Engineer: A tyrosine on one of the target's helices lies between side chains from two helices of our 84-residue minibinder. The target is a putative redox-active protein (C_GCAxxG_C_C) from Thermodesulfobacteriota.

Its sequence is: MSREELEKKAFDYFYNGFCCSEALSKTIIDHYSEKPEGYPVNVASAFCGGVGRTHQDICGAFTGAVIAVGYLYGRTEQGKDLNKASSIVSEFRRQFLETFGSNNCAAILDKLGEQEKFIKCKQLTAKTTGILSDILDQTRSKQDE

The starting binder is: SSPEERKLREDADIFLKSIEKMAEDIIRKKEEGAPPKELKHDANFLKFMMDYTLFIVKNNEELRREAEEKIKRYMERVEKALAQ

Folding the sequences together gives this model.
Amino acid sequence: MSREELEKKAFDYFYNGFCCSEALSKTIIDHYSEKPEGYPVNVASAFCGGVGRTHQDICGAFTGAVIAVGYLYGRTEQGKDLNKASSIVSEFRRQFLETFGSNNCAAILDKLGEQEKFIKCKQLTAKTTGILSDILDQTRSKQDE
Amino acid sequence: SSPEERKLREDADIFLKSIEKMAEDIIRKKEEGAPPKELKHDANFLKFMMDYTLFIVKNNEELRREAEEKIKRYMERVEKALAQ
């Protein structure tokens, strides 16, 4: 599945009733995980709308990406490695901030300006899915060398 | 009209307005000398929004024809600007 196809899928999830963190995390995990059926998408729900729909804290597209990387590369046992998940999220964070100027929901909404039915947030969520997919593809390509 | 048809009309109008603005932004960025890689990315995303809009209205003949006509005009303007 291409970057553009993943972006469309994330937009489609968000348009059809998931929120930004749910749509992005589900899209990425469905594509990249060997066990996508194990992901309980409800762990992303409370991050929606700048955490708890307050619109004041971290953008749900950002947190959805962090959740997805944790599912793909995180640990399930104490003491196991965190470096790969942290490295991917660090690079994702750098590119996200370069692209959107902030990861804070209120700041992003202010910069996006007026919108109807969250159209700009849906577009941002799709673009964020693409940013993460490129990073993940590059990570896997380097690993295969 | 039914609530489903009114929602579809509202959504289509919102998407077409966003498409128009995205097209205008690409043209303006081209005039301002934005990097070709950025313009290509923006154009690809614009095409995604156009395709998505046509998909959601495909079974409503009036909306489909309206969307096709508007999208054709916006795409032609963008293609002309990017060819310069």

Analyst: The structures here are computed, so every effect on binding is a prediction rather than a measurement. Each trial is compared with the parent sequence, meaning the best design so far.

Engineer: Binder Phe45, on helix 2, rests against target Gln123, Ala126 and Lys127. What does Phe45Val do?

Analyst: By the model, it makes the design far less likely to bind. The binder has no reliable placement on the target, perhaps because short, branched valine cannot reach that surface. Phe45 stays.

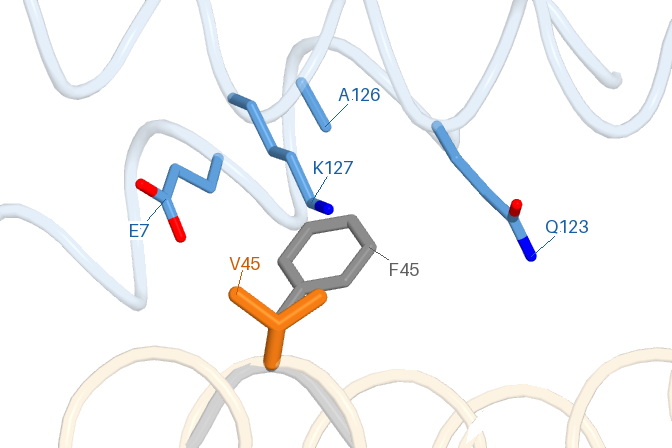
Phe45Val laid onto the parent's pose, with the old side chain gray, the new one orange, and target residues including Gln123, Ala126 and Lys127 blue. These views use one predicted model apiece and draw its polar contacts as dashes; only those that persist from model to model count as bonds in the text.

Engineer: What about Lys21Gln + Phe45Tyr? That changes the same ring, along with binder Lys21, which grazes target Lys120.

Analyst: The modelled chance of binding is about the same, and neither mutation is kept. Gln21 has no lasting target contact, while Tyr45 lies against Gln123 and Ala126. Packing against Lys127 appears dispensable.

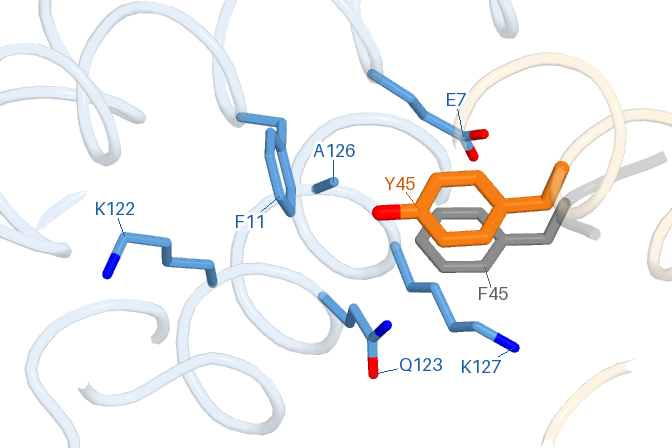
Phe45Tyr beside target Gln123, Ala126 and Lys127.

Engineer: On helix 1, binder Lys7 brushes target Tyr15 and Lys117. How does Lys7Glu fare?

Analyst: The model finds it more likely to bind, so it becomes the parent sequence. Glu7 only skims Lys117, and direct contacts don't explain the gain. Replacing a positive charge with a negative one near that lysine may improve the electrostatics.

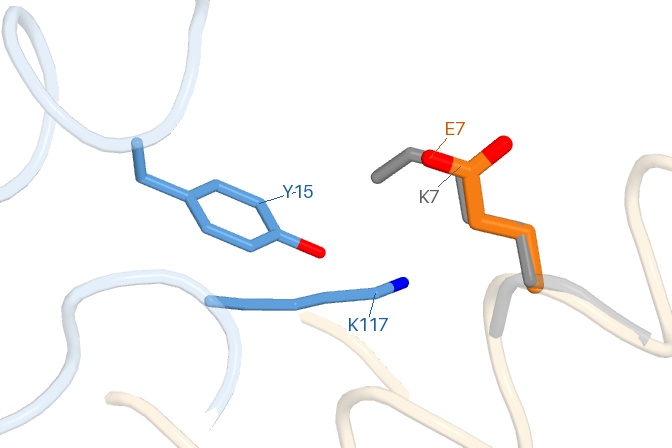
Lys7Glu with target Tyr15 and Lys117.

Engineer: Take Glu7Gln + Tyr52His. Binder Glu7 is near target Lys117, and binder Tyr52 sits against target Lys8, Phe11, Asp12 and Tyr15, hydrogen bonding to Asp12.

Analyst: Binding becomes much less likely in the model, and the pair is dropped. No dependable bound arrangement emerges. The smaller histidine may fail to supply tyrosine's packing and hydrogen bond, but the charge at position 7 also disappears, so the effects can't be separated.

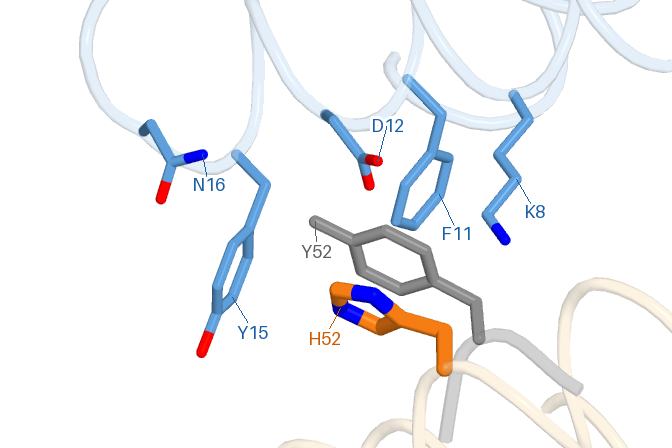
Tyr52His among target Lys8, Phe11, Asp12, Tyr15 and Asn16.

Engineer: Binder Phe48 touches the target's Glu7, Lys8 and Phe11. What happens with Phe48Trp?

Analyst: That variant is less likely to bind, by the model, so Phe48 remains. Tryptophan keeps Lys8 and Phe11 but trades the target's Glu7 for Ala126. Its larger ring system probably fits this space less comfortably.

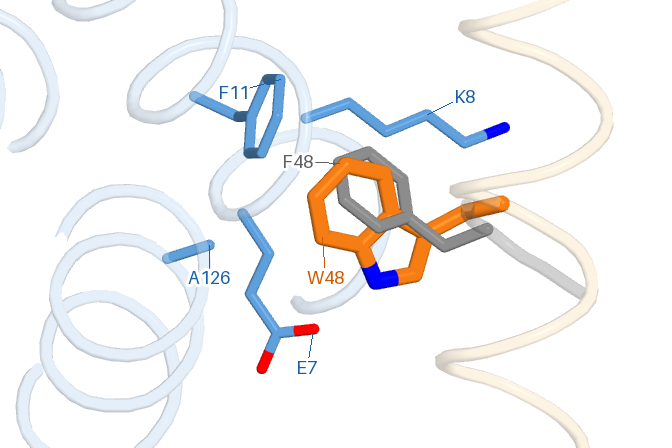
Phe48Trp with target Glu7, Lys8, Phe11 and Ala126.

Engineer: Binder Glu10 and Asp11 both form salt bridges with target Lys117, and Asp11 also leans on target Tyr15 and hydrogen bonds to it. What of Glu10Tyr + Asp11Glu?

Analyst: Together they lower the predicted likelihood of binding, and the parent sequence stands. Tyr10 lies along target Glu116 and Lys117, with a hydrogen bond to Glu116, while Glu11 preserves the Tyr15 interactions. Both salt bridges are gone, which plausibly outweighs the new contacts, though neither mutation is isolated here.

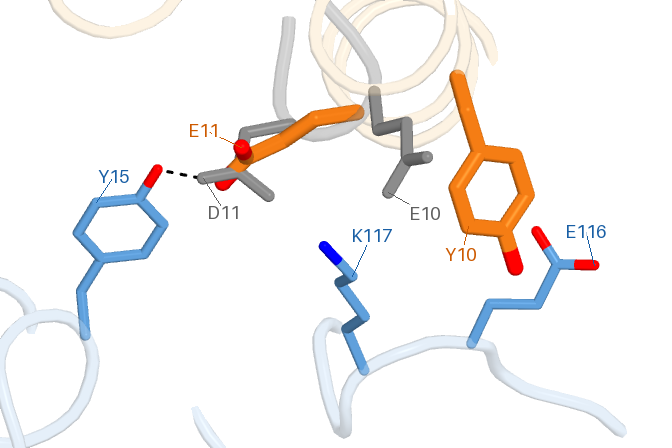
Glu10Tyr + Asp11Glu near target Tyr15, Glu116 and Lys117.

Engineer: Binder Phe15 nestles among target Phe11, Tyr15 and Ile119. How does Phe15Ser come out?

Analyst: It is far less likely to bind, according to the model, and is discarded. The binder can't be placed with confidence. Small, polar serine presumably leaves that hydrophobic patch uncovered.

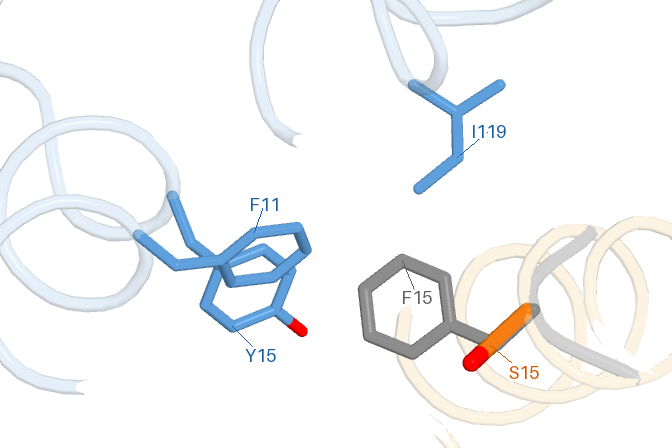
Phe15Ser laid onto the parent's pose, with target Phe11, Tyr15 and Ile119.

Engineer: And Met49Leu? Binder Met49 contacts target Phe11 and Gln123.

Analyst: The modelled likelihood of binding falls sharply, so methionine stays. Leu49 still meets Phe11 but loses Gln123. Both side chains are hydrophobic, which suggests that shape matters here: leucine is shorter and branched, while methionine can extend and bend.

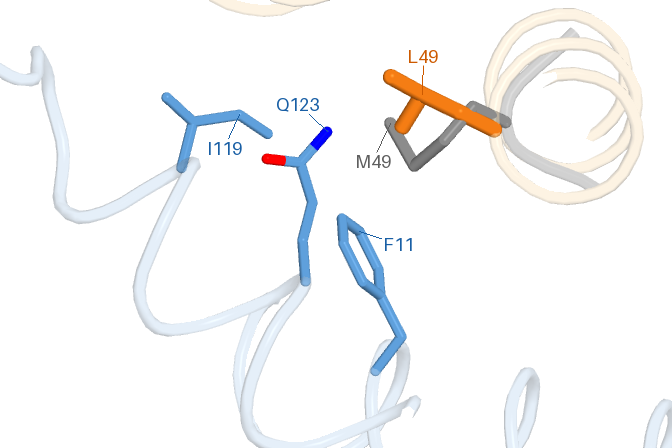
Met49Leu with target Phe11, Ile119 and Gln123.

Engineer: Return to binder Glu10 and its salt bridge with target Lys117. What does Glu10Trp give?

Analyst: A design about as likely to bind as the parent sequence, by the model, and it isn't adopted. Trp10 replaces the bridge with packing against target Glu116 and Lys117. Either that bridge matters little or the packing compensates. This also hints that Asp11Glu is the costlier half of the earlier pair.

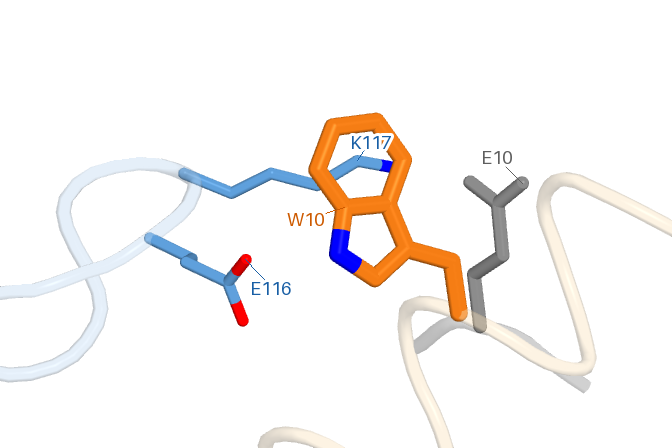
Glu10Trp beside target Glu116 and Lys117.

Engineer: Consider Phe45Leu + Met49Phe. Binder Phe45 covers target Gln123, Ala126 and Lys127, while Met49 spans target Phe11 and Gln123.

Analyst: The model rates this pair much less likely to bind, and it is set aside. Phe49 keeps methionine's partners, but Leu45 retains only Lys127. Elsewhere, binder His41 touches and hydrogen bonds to target Arg3, and binder Lys29 comes close to the like charge of Lys127. The binder may be shifting to accommodate the new shapes, with either mutation potentially responsible.

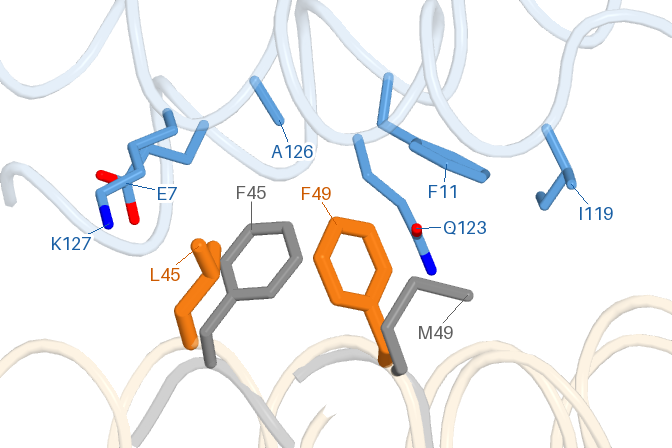
Phe45Leu + Met49Phe with target Phe11, Gln123, Ala126 and Lys127.

Engineer: Binder Ser18 hydrogen bonds to target Gln123, and binder Phe55 has no consistent target contact. What follows from Ser18Glu + Phe55Glu?

Analyst: Binding is predicted to be more likely, and both mutations enter the parent sequence. Glu18 keeps the hydrogen bond and adds packing against target Ile119 and Lys120, while binder Met49 now reaches Ile119 too. Glu55 has no regular partner on the target. A longer, acidic side chain beside Lys120 is a plausible explanation, but a contribution from Glu55 can't be excluded.

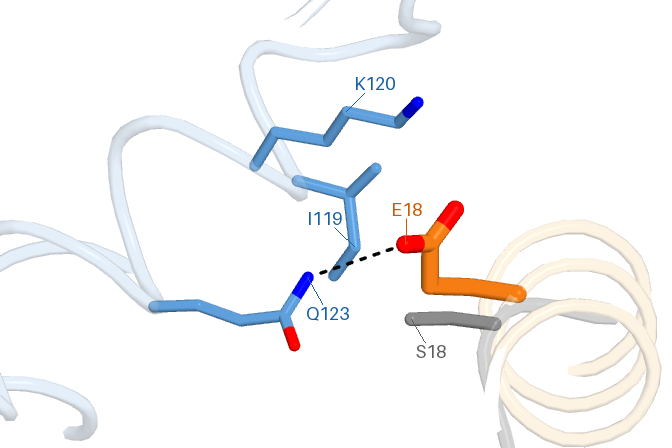
Ser18Glu with target Ile119, Lys120 and Gln123.

Engineer: Binder Lys17 makes a salt bridge with target Glu116. How about Lys17Arg?

Analyst: The model sees essentially no change in the likelihood of binding, so Lys17 is retained. Arginine forms the same bridge, suggesting that either positive side chain serves.

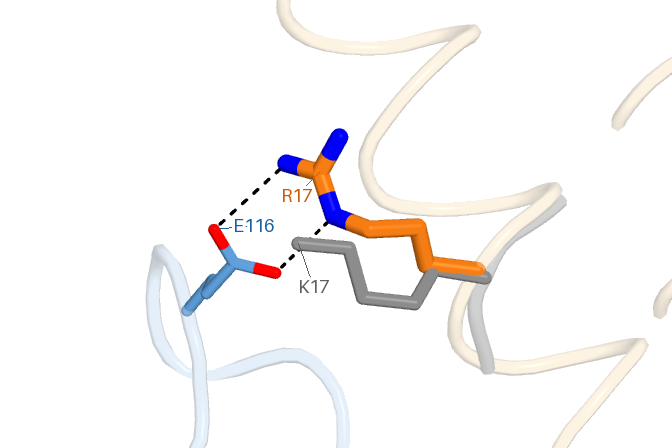
Lys17Arg beside target Glu116.

Engineer: What does Asp11Gln do? Binder Asp11 has its salt bridge to target Lys117, plus packing and a hydrogen bond with target Tyr15.

Analyst: It leaves the design far less likely to bind in the model, and Asp11 stays. Gln11 holds the hydrogen bond but loses the packing and the salt bridge, and binder Glu18 loses its hydrogen bond to target Gln123. Since glutamate at position 11 also misses the bridge in the earlier pair, both charge and short length probably count.

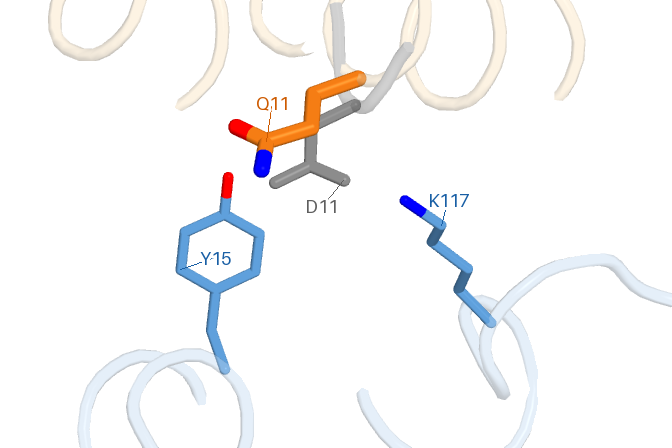
Asp11Gln with target Tyr15 and Lys117.

Engineer: Phe15Ser comes up again, now in the parent sequence carrying Glu18 and Glu55. The binder's ring still contacts target Phe11, Tyr15 and Ile119. What is the result?

Analyst: Once more, predicted binding is much less likely, and Phe15 is kept. Ser15 makes no sustained target contact, and the hydrogen bond from binder Glu18 to target Gln123 disappears. The ring seems to help seat the neighboring part of helix 1.

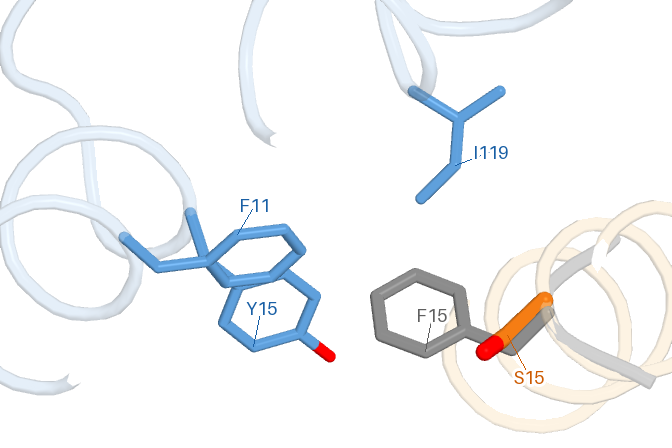
Phe15Ser with target Phe11, Tyr15 and Ile119.

Engineer: What about Phe45Met, replacing the binder ring that meets target Gln123, Ala126 and Lys127?

Analyst: This design is more likely to bind, by the model, and becomes the parent sequence. Met45 contacts only Gln123, and binder Met22 now settles against that residue as well. A flexible chain may reach Gln123 while letting its neighbors close in. That fits the other variants, since tyrosine keeps this contact, leucine in its pair loses it, and valine is shorter still.

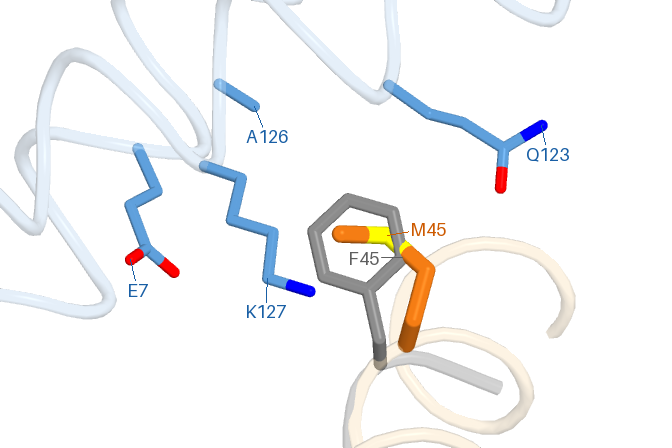
Phe45Met near target Gln123, Ala126 and Lys127.

Engineer: Binder Ile56 presses against target Tyr15. How does Ile56Met compare?

Analyst: The model makes it less likely to bind, so Ile56 remains. Met56 has only glancing contact with Tyr15. The stiffer, branched isoleucine probably holds its hydrophobic surface against the ring more steadily.

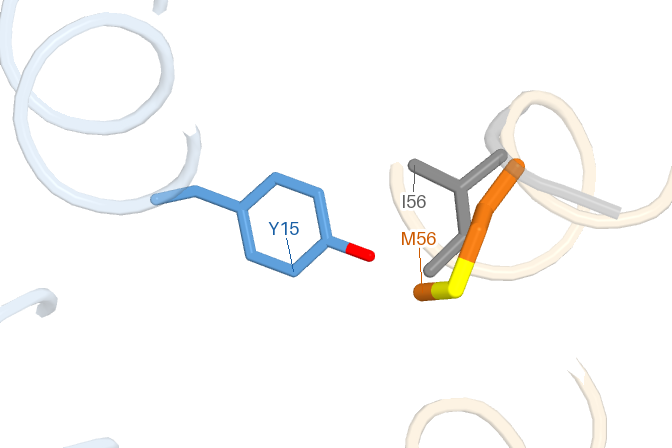
Ile56Met beside target Tyr15.

Engineer: Which design is best overall?

Analyst: The one carrying Lys7Glu + Ser18Glu + Phe45Met + Phe55Glu. By the model it is far more likely to bind than the starting binder, and its interface is predicted with confidence.

Its sequence is: SSPEERELREDADIFLKEIEKMAEDIIRKKEEGAPPKELKHDANMLKFMMDYTLEIVKNNEELRREAEEKIKRYMERVEKALAQ

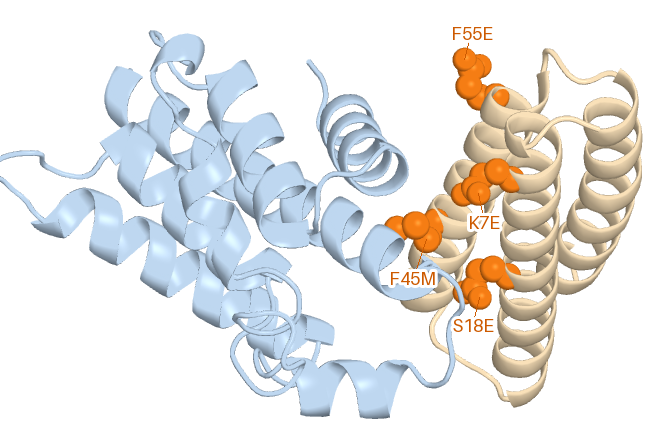
The whole final complex, with the target pale blue, the binder pale orange, and side chains that differ from the start as orange spheres.

Engineer: So what does this target want from a binder?

Analyst: The predictions favor hydrophobic cover over target Phe11, Tyr15 and Ile119, supplied by binder Phe15, Phe48, Met49, Tyr52 and Ile56, with Tyr52 also hydrogen bonding to target Asp12. Around target Gln123, they favor long, flexible methionines at binder positions 45 and 49.

They also favor complementary charges around that patch. In the final design, binder Asp11 pairs with target Lys117, binder Glu18 with target Lys120, and binder Lys17 with target Glu116. On the binder, position 7 does better as glutamate than lysine, while position 10 tolerates tryptophan and position 17 arginine.

The binder changes they disfavor are a small polar residue at 15, glutamine in place of Asp11, valine at 45, leucine at 49, tryptophan at 48 and methionine at 56. Histidine at 52 is suspect too, though it appears only in a pair. Even a swap between hydrophobic residues needs the reach and shape that suit its position.